Mutating a minibinder against a helix of ParA

The surface this binder covered was a long helical stretch near the C-terminus of the target, the chromosome partitioning protein ParA from Stutzerimonas balearica. Alanines and other hydrophobic residues ran along it, flanked by charged side chains. The binder was a 91-residue, three-helix protein that met this surface mainly with its first and third helices. All structures and binding outcomes here were computational predictions, and none was measured.

Target sequence: MKTNSVENSVSRFQLPKLTAIALGGLLLTACAGNPPKEQFAVTESAVREAVSAGGTQYAPVEMRAAQEKWRQAELAMQKEEYEQARKLAEQAEWDARVAERKARAAKAQKAVEDAREGIEVLREESMRGMQ

Starting binder: MNKYQKRFLRFLLRVKDKLEKLLDALEEVANMPMSEEADKQLEKIKAIAEEILEILRRTYRKMKKKSGHVDGEVKRLYKRLERNIEEIIDI

Predicted starting complex, target first:
Amino acid sequence: MKTNSVENSVSRFQLPKLTAIALGGLLLTACAGNPPKEQFAVTESAVREAVSAGGTQYAPVEMRAAQEKWRQAELAMQKEEYEQARKLAEQAEWDARVAERKARAAKAQKAVEDAREGIEVLREESMRGMQ
Amino acid sequence: MNKYQKRFLRFLLRVKDKLEKLLDALEEVANMPMSEEADKQLEKIKAIAEEILEILRRTYRKMKKKSGHVDGEVKRLYKRLERNIEEIIDI
């Protein structure tokens, strides 16, 4: 009557299944998520547009923040940390759009100031030239 | 300054009047919150500035040809206005 105690260990029937379920559960949880390709395309475009608008010159703080978050998003993408990559890319996009807006607003104000000054010179000189 | 250059100065005053209105619109856009509407208004302003610049340059070339010379002051006023309009286009 000692044969049942050996079969009661039943470790060969249950350990492989239990191990596989636990590993499969951890792997599925750890690997959940899709690469944020659409967000990355949007963010890359936004950063490029901010640079083109003059963000480095007119909005350097926001431009640097956008570029640093974009760099971090790319690193997270390489590590397959897709939720972190998406979050960082979204933040980089936001900072890039703020930088672009600030750059265009600053350039617009400067253009208004310079043109109004040129208009005043034109008004004065044309009055003298037509005398 | 000859009659061609005086006529050009009067033309510059008309450009000035159009540019003043454009600058008022540009200043308003510069103060708008970021939005698709603000972006559209800015592009519209830049397109108007391009039209003004084209007319300005064409008129200057015609005056220069008819005048035979351009006084330094007239050229300086033209170049300043040209640069101001180019600055708007480059926003």

Each design was made from the running best and compared with it, and mutations were carried forward only if they improved on it. Mutations always refer to the binder.

The first design, E20F, likely disfavored complex formation, and by a wide margin. Glu20 in helix 1 had rested against the target's Ile119, whereas the phenylalanine found no lasting partner. The binder moved, bringing its Phe11 to the target's Ser126 and its Arg14 to Glu125. A ring beside an isoleucine sounds attractive, but this position may have suited a flexible, polar side chain better.

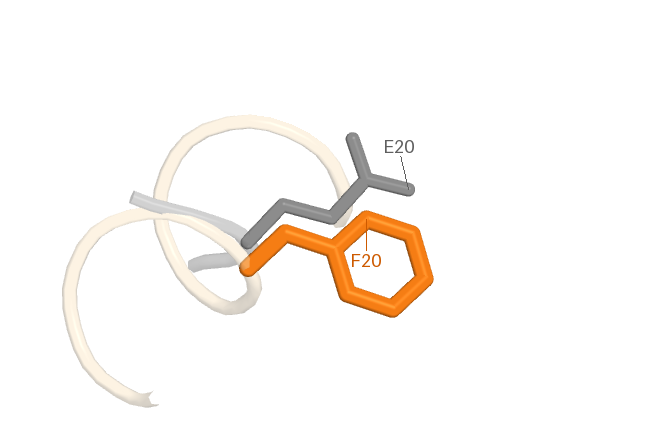
E20F, with the old binder laid onto the new pose and no target residue near enough to draw; close-ups show old side chains in gray, new ones in orange and target residues in blue. Here and below, any dashes link polar atoms that lie close in one sampled model; the text follows the consensus of the predictions, so the two can differ.

The L9W variant was predicted to bind about as well as the running best. Leu9 in helix 1 had only grazed the target's Ser126 and Met130. With the binder repositioned, tryptophan lay against Leu122 and Glu125 and hydrogen-bonded to Ser126. The extra contact brought no net benefit, so Leu9 stayed.

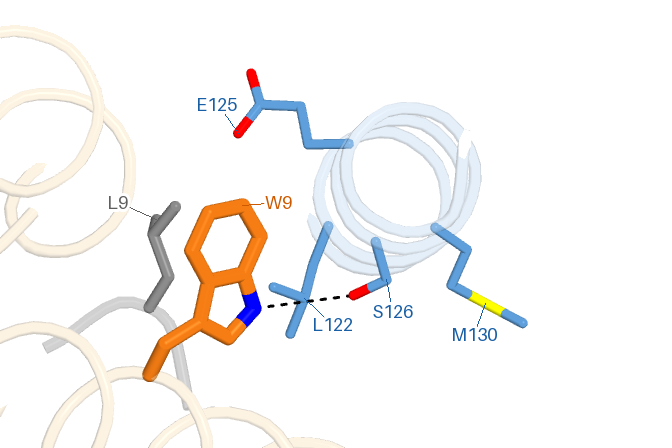
L9W with target residues Leu122, Glu125, Ser126 and Met130.

With A25K, the binder's hold on the target was expected to tighten. Neither alanine nor lysine at this helix 1 position kept contact with the target, but the binder settled differently and its loop residue Met34 reached the target's Trp94. The effect was presumably indirect, since the lysine's own contacts did not explain it. This design became the running best.

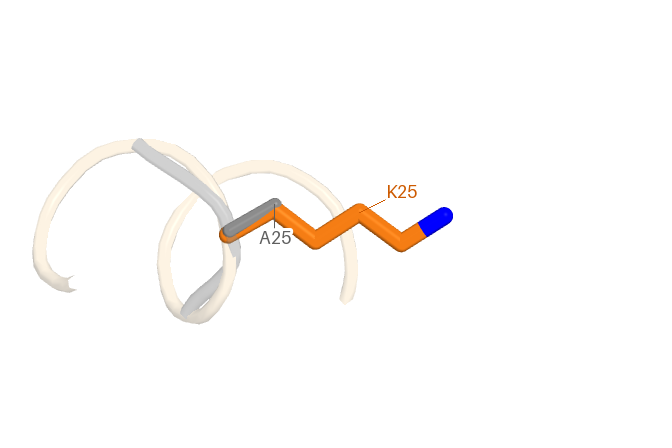
A25K, with no target residue near enough to draw.

R10P together with L26A likely disfavored complex formation severely. In helix 1, Arg10 had brushed the target's Met130 and Leu26 had covered Ala108 and Val112, but the variant could not be placed reliably. Proline can break a helix and alanine gives up most of leucine's hydrophobic surface, so either could have been responsible.

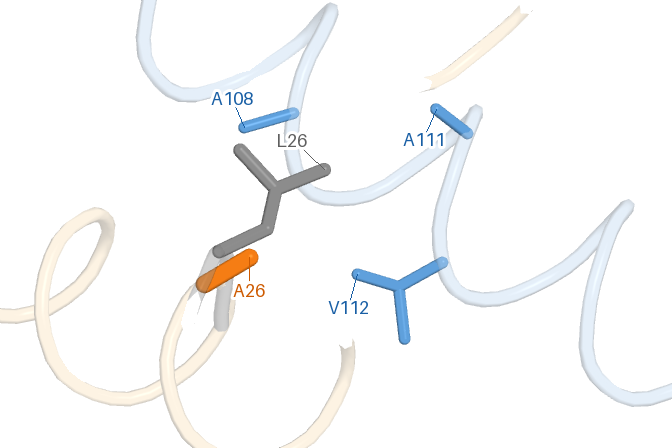
L26A with target residues Ala108, Ala111 and Val112.

The D24S variant was expected to match the running best in binding. Asp24 in helix 1 had formed a salt bridge with the target's Arg116, which serine only skimmed. That bridge seemed dispensable, perhaps because the binder's Glu27 could pair with the same arginine. Asp24 was retained.

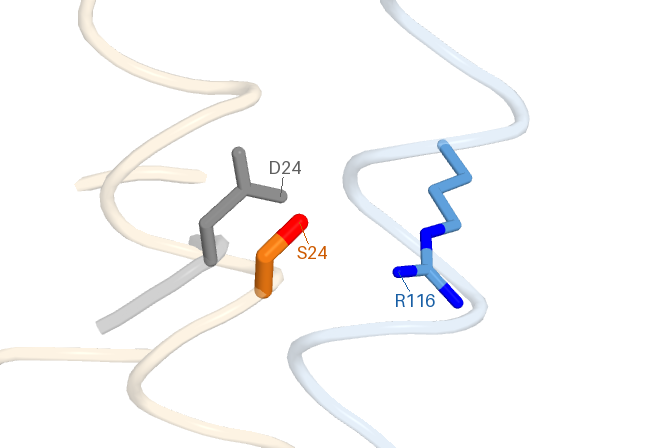
D24S with target residue Arg116.

With E27L, the predicted hold stayed about the same. Glu27, a helical turn further on, had lain against the target's Val112 and paired with Arg116. Leucine made only glancing contact with those residues and Gln109, while the binder's Ile91 gained a backbone hydrogen bond to Lys107. This salt bridge also looked individually expendable, though the mutation was not kept.

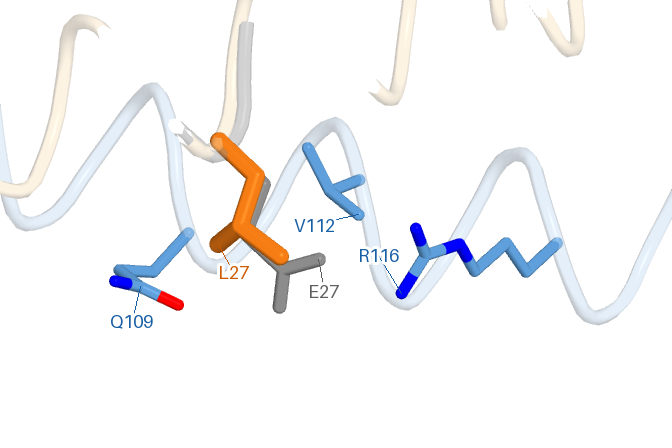
E27L with target residues Gln109, Val112 and Arg116.

K16A plus M34D likely left complex formation unaffected. In helix 1, Ala16 kept the lysine's contact with the target's Ile119 but lost Leu122. In the loop, Met34 had spread across Trp94, Arg97, Val98 and Arg101, whereas aspartate touched only Arg101 and formed a salt bridge with it. The binder's Leu13 and Asp17 picked up the target's Arg123, while its Glu20, Leu26 and Glu27 each lost a contact. New charge pairs may have offset lost packing, and neither mutation was carried forward.

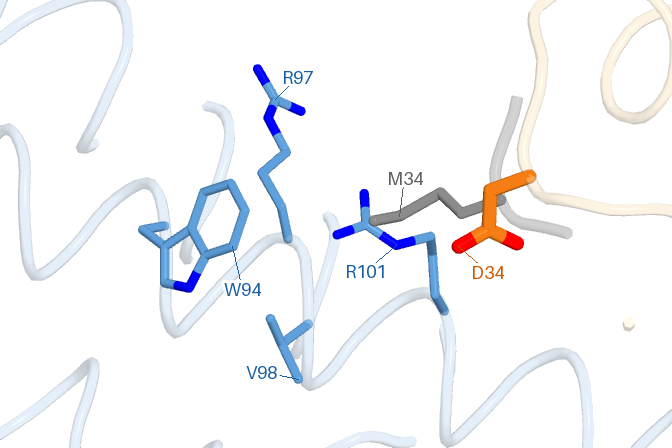
M34D with target residues Trp94, Arg97, Val98 and Arg101.

The L13Y and R80Y variant was predicted to bind far less tightly than the running best. Leu13 in helix 1 had sat against the target's Ser126, and Arg80 in helix 3 against Gly118. No dependable binding arrangement emerged with the tyrosines. Rigid rings may have fitted poorly so close to the target's backbone, but their effects could not be separated.

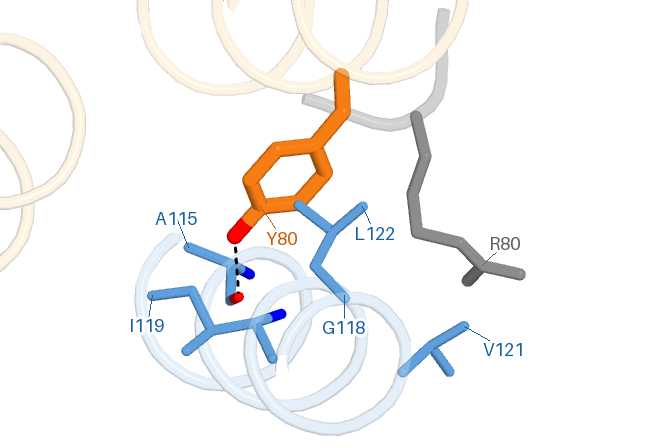
R80Y with target residues Ala115, Gly118, Ile119, Val121 and Leu122.

With I88F, the binder's hold was expected to loosen drastically. Ile88 in helix 3 had made only faint contact with the target's Ala111, yet phenylalanine left the complex without a credible geometry. That faint contact hardly explained the loss. The isoleucine may have filled a confined space between the helices that a ring could not.

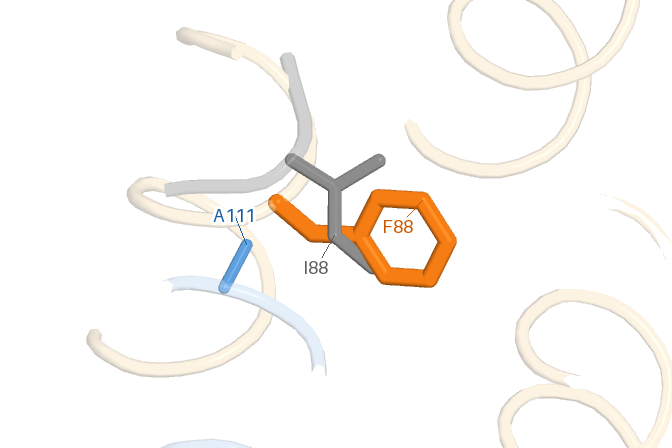
I88F, laid onto the earlier design's pose, with target residue Ala111.

N84K likely worked strongly against complex formation. Asn84 in helix 3 had hydrogen-bonded to the backbone of the target's Asp114 and nestled against Ala115. The lysine variant could not be positioned with any certainty. Although a positive charge near Asp114 looked appealing, the site apparently needed a short polar group that could approach the main chain.

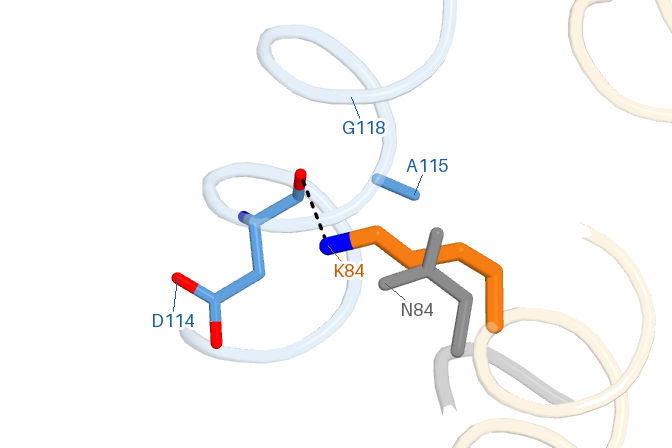
N84K with target residues Asp114, Ala115 and Gly118.

The E73K and I88D variant was expected to bind much more weakly than the running best. Both positions lay in helix 3, with Glu73 near the target's like-charged Glu125 and Ile88 at the edge of Ala111. No trustworthy complex was obtained. Lysine might have relieved the repulsion, but a charge at the apparently snug, hydrophobic position 88 could have masked any benefit.

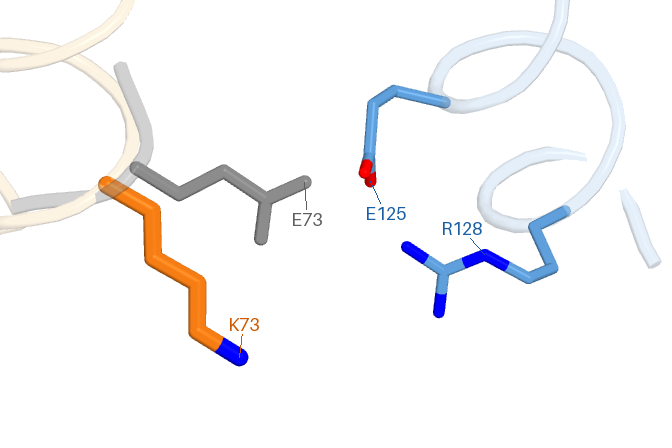
E73K, laid onto the earlier design's pose, with target residues Glu125 and Arg128.

With V29W and I91V, the predicted hold tightened. Val29 in helix 1 had no regular target partner, whereas tryptophan stretched over Arg101, Arg104, Ala105 and Ala108 and made a backbone hydrogen bond with Arg101. At the binder's C-terminus, Val91 preserved the isoleucine's packing against Arg104, Lys107 and Ala108 and its backbone hydrogen bond with Arg104, and added one with Lys107. The binder's Glu27 lost Val112, its Leu42 lost Arg104 and its Glu87 lost a salt bridge with Lys110. Small alanines and long arginine stems can make a good bed for a ring, although neither mutation was tested alone. Both joined A25K in the running best.

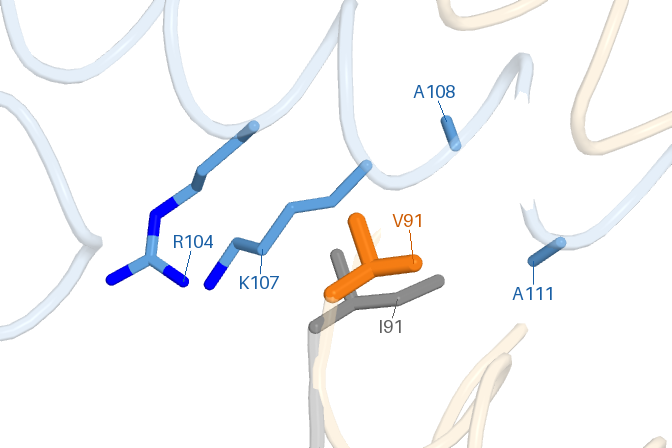
I91V with target residues Arg104, Lys107, Ala108 and Ala111.

D90S likely made little difference to complex formation. At the end of helix 3, serine made the same backbone hydrogen bond with the target's Lys107 as aspartate had. A bond through the binder's main chain would not need a particular side chain, which could explain the tolerance. Asp90 stayed.

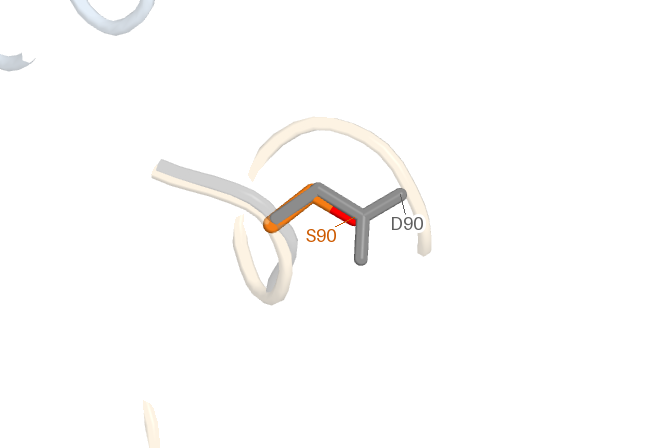
D90S, with no target residue near enough to draw.

The L19A variant was predicted to bind less tightly than the running best. Leu19 in helix 1 had pressed against the target's Ile119, which alanine no longer reached. The binder's Leu81 gained Leu122, but its Asp24 lost the bridge to Arg116, its Leu26 lost Val112 and its Leu77 lost Val121. The leucine's bulk seemed to help seat the wider interface.

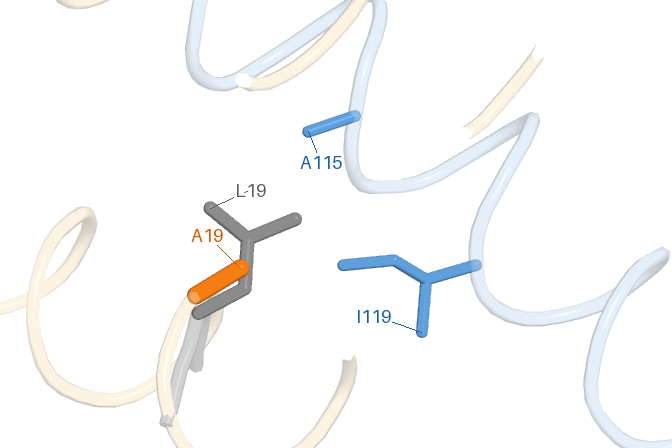
L19A with target residues Ala115 and Ile119.

With E27L, now on the background containing Trp29 and Val91, the hold was expected to remain as it was. Leucine exchanged the glutamate's salt bridge with the target's Arg116 for hydrophobic contact with Val112. This looked like an even trade at a position between charged and nonpolar surface, and Glu27 again remained.

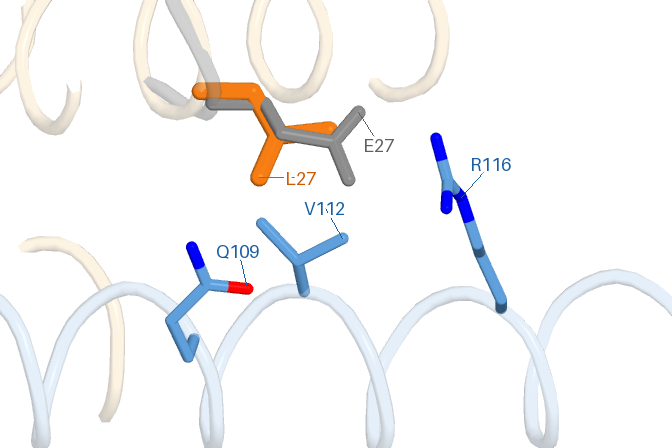
E27L with target residues Gln109, Val112 and Arg116.

E20Y combined with W29G likely disfavored complex formation heavily. Glu20 had touched the target's Ile119 and Trp29 had covered the patch from Arg101 to Ala108, but the variant had no convincing placement. Glycine removed the ring and could have destabilized helix 1, while tyrosine resembled the earlier phenylalanine at position 20. The loss could not be assigned to either alone.

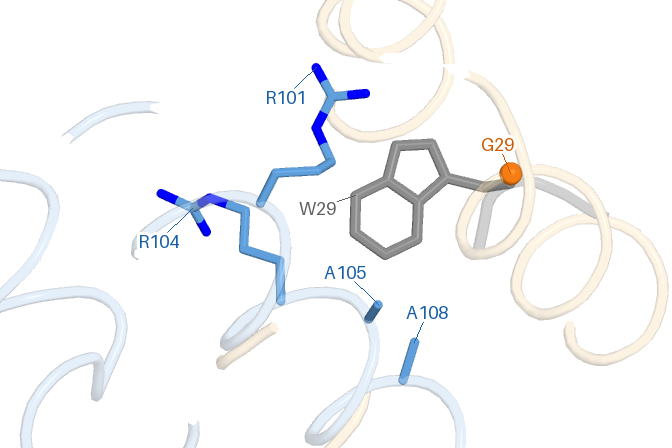
W29G with target residues Arg101, Arg104, Ala105 and Ala108.

The L9Y and L23Y variant was expected to bind far more weakly than the running best. Tyr9 lost the leucine's slight contact with the target's Gly129 and Met130, while Tyr23 still met Val112 and Ala115 as Leu23 had. However, the binder's Leu19 lost Ile119, its Leu26 lost Val112 and its Asn84 lost the hydrogen bond to Asp114. Since position 9 had tolerated tryptophan, Tyr23 wedging the helices apart was a plausible but unproven cause.

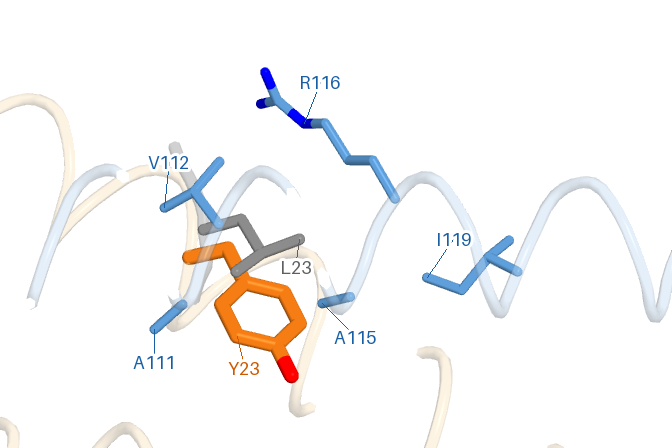
L23Y with target residues Ala111, Val112, Ala115, Arg116 and Ile119.

With L26F, the predicted hold loosened. Leucine had spanned the target's Ala108 and Val112, but phenylalanine retained only Ala108. The binder's Glu87 also came away from Ala111, and its Val91 lost the backbone hydrogen bond to Lys107. The flat ring probably matched this spot less well than a branched side chain, so Leu26 stayed.

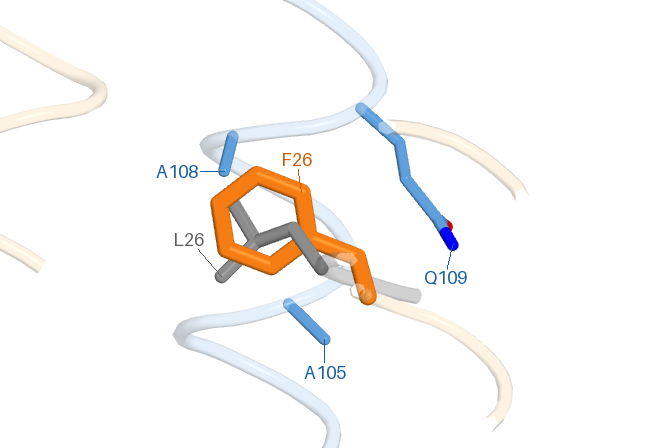
L26F, with the old binder laid onto the new pose, and target residues Ala105, Ala108 and Gln109.

W29F with V91I likely left complex formation about unchanged. Phe29 kept the target's Arg104 and Ala108 but gave up Ala105 and Arg101, including the hydrogen bond. Ile91 reproduced the valine's contacts, and the binder's Leu42 and Glu87 regained Arg104 and Lys110, respectively. Restoring the original isoleucine without a penalty suggested that a ring at position 29 mattered more than the choice at 91. Neither mutation was kept.

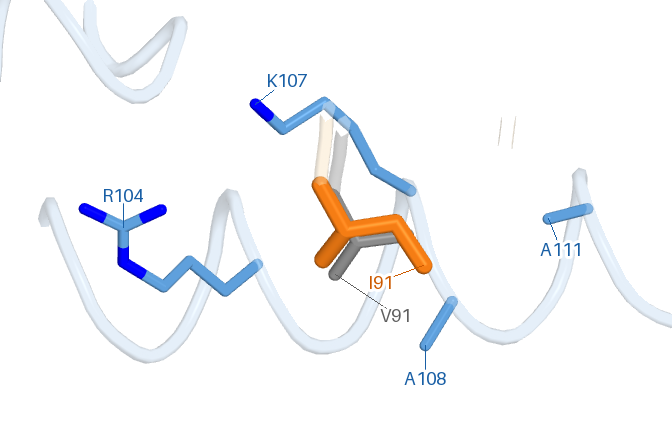
V91I with target residues Arg104, Lys107, Ala108 and Ala111.

The best design overall carried A25K, V29W and I91V. It was predicted to bind far better than the starting binder, with a confidently modelled interface.

Final binder: MNKYQKRFLRFLLRVKDKLEKLLDKLEEWANMPMSEEADKQLEKIKAIAEEILEILRRTYRKMKKKSGHVDGEVKRLYKRLERNIEEIIDV

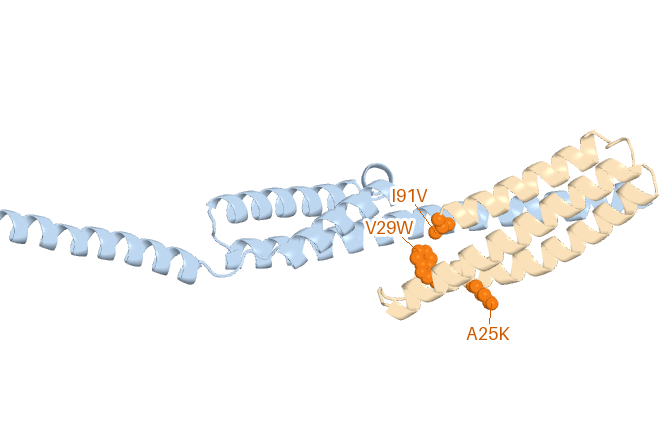
The final complex, with the target in pale blue, the binder in pale orange and side chains that differ from the start as orange spheres.

Against this target, the predictions favored leucines at binder positions 19, 23 and 26, following the target's Ile119, Ala115, Val112 and Ala108, though the evidence for 23 came from a double mutant. They appeared to favor an aromatic ring at 29 over the target's Arg104 and Ala108, and lysine at 25 helped without touching the target. In helix 3 they favored the short, polar Asn84 against the backbone of Asp114 and the aliphatic Ile88 beside Ala111, with valine or isoleucine at 91. Positions 9, 24, 27 and 90 were more forgiving, and either salt bridge to Arg116 could be given up on its own.

The mutations the predictions argued against were alanine at 19, lysine at 84 and phenylalanine at 20, 26 or 88. Proline or glycine in helix 1, tyrosine at 13, 23 or 80 and aspartate at 88 were also suspect, but appeared only in pairs. Added bulk looked useful where a side chain had yet to reach the target, as at 29, and risky where the helices already fitted closely.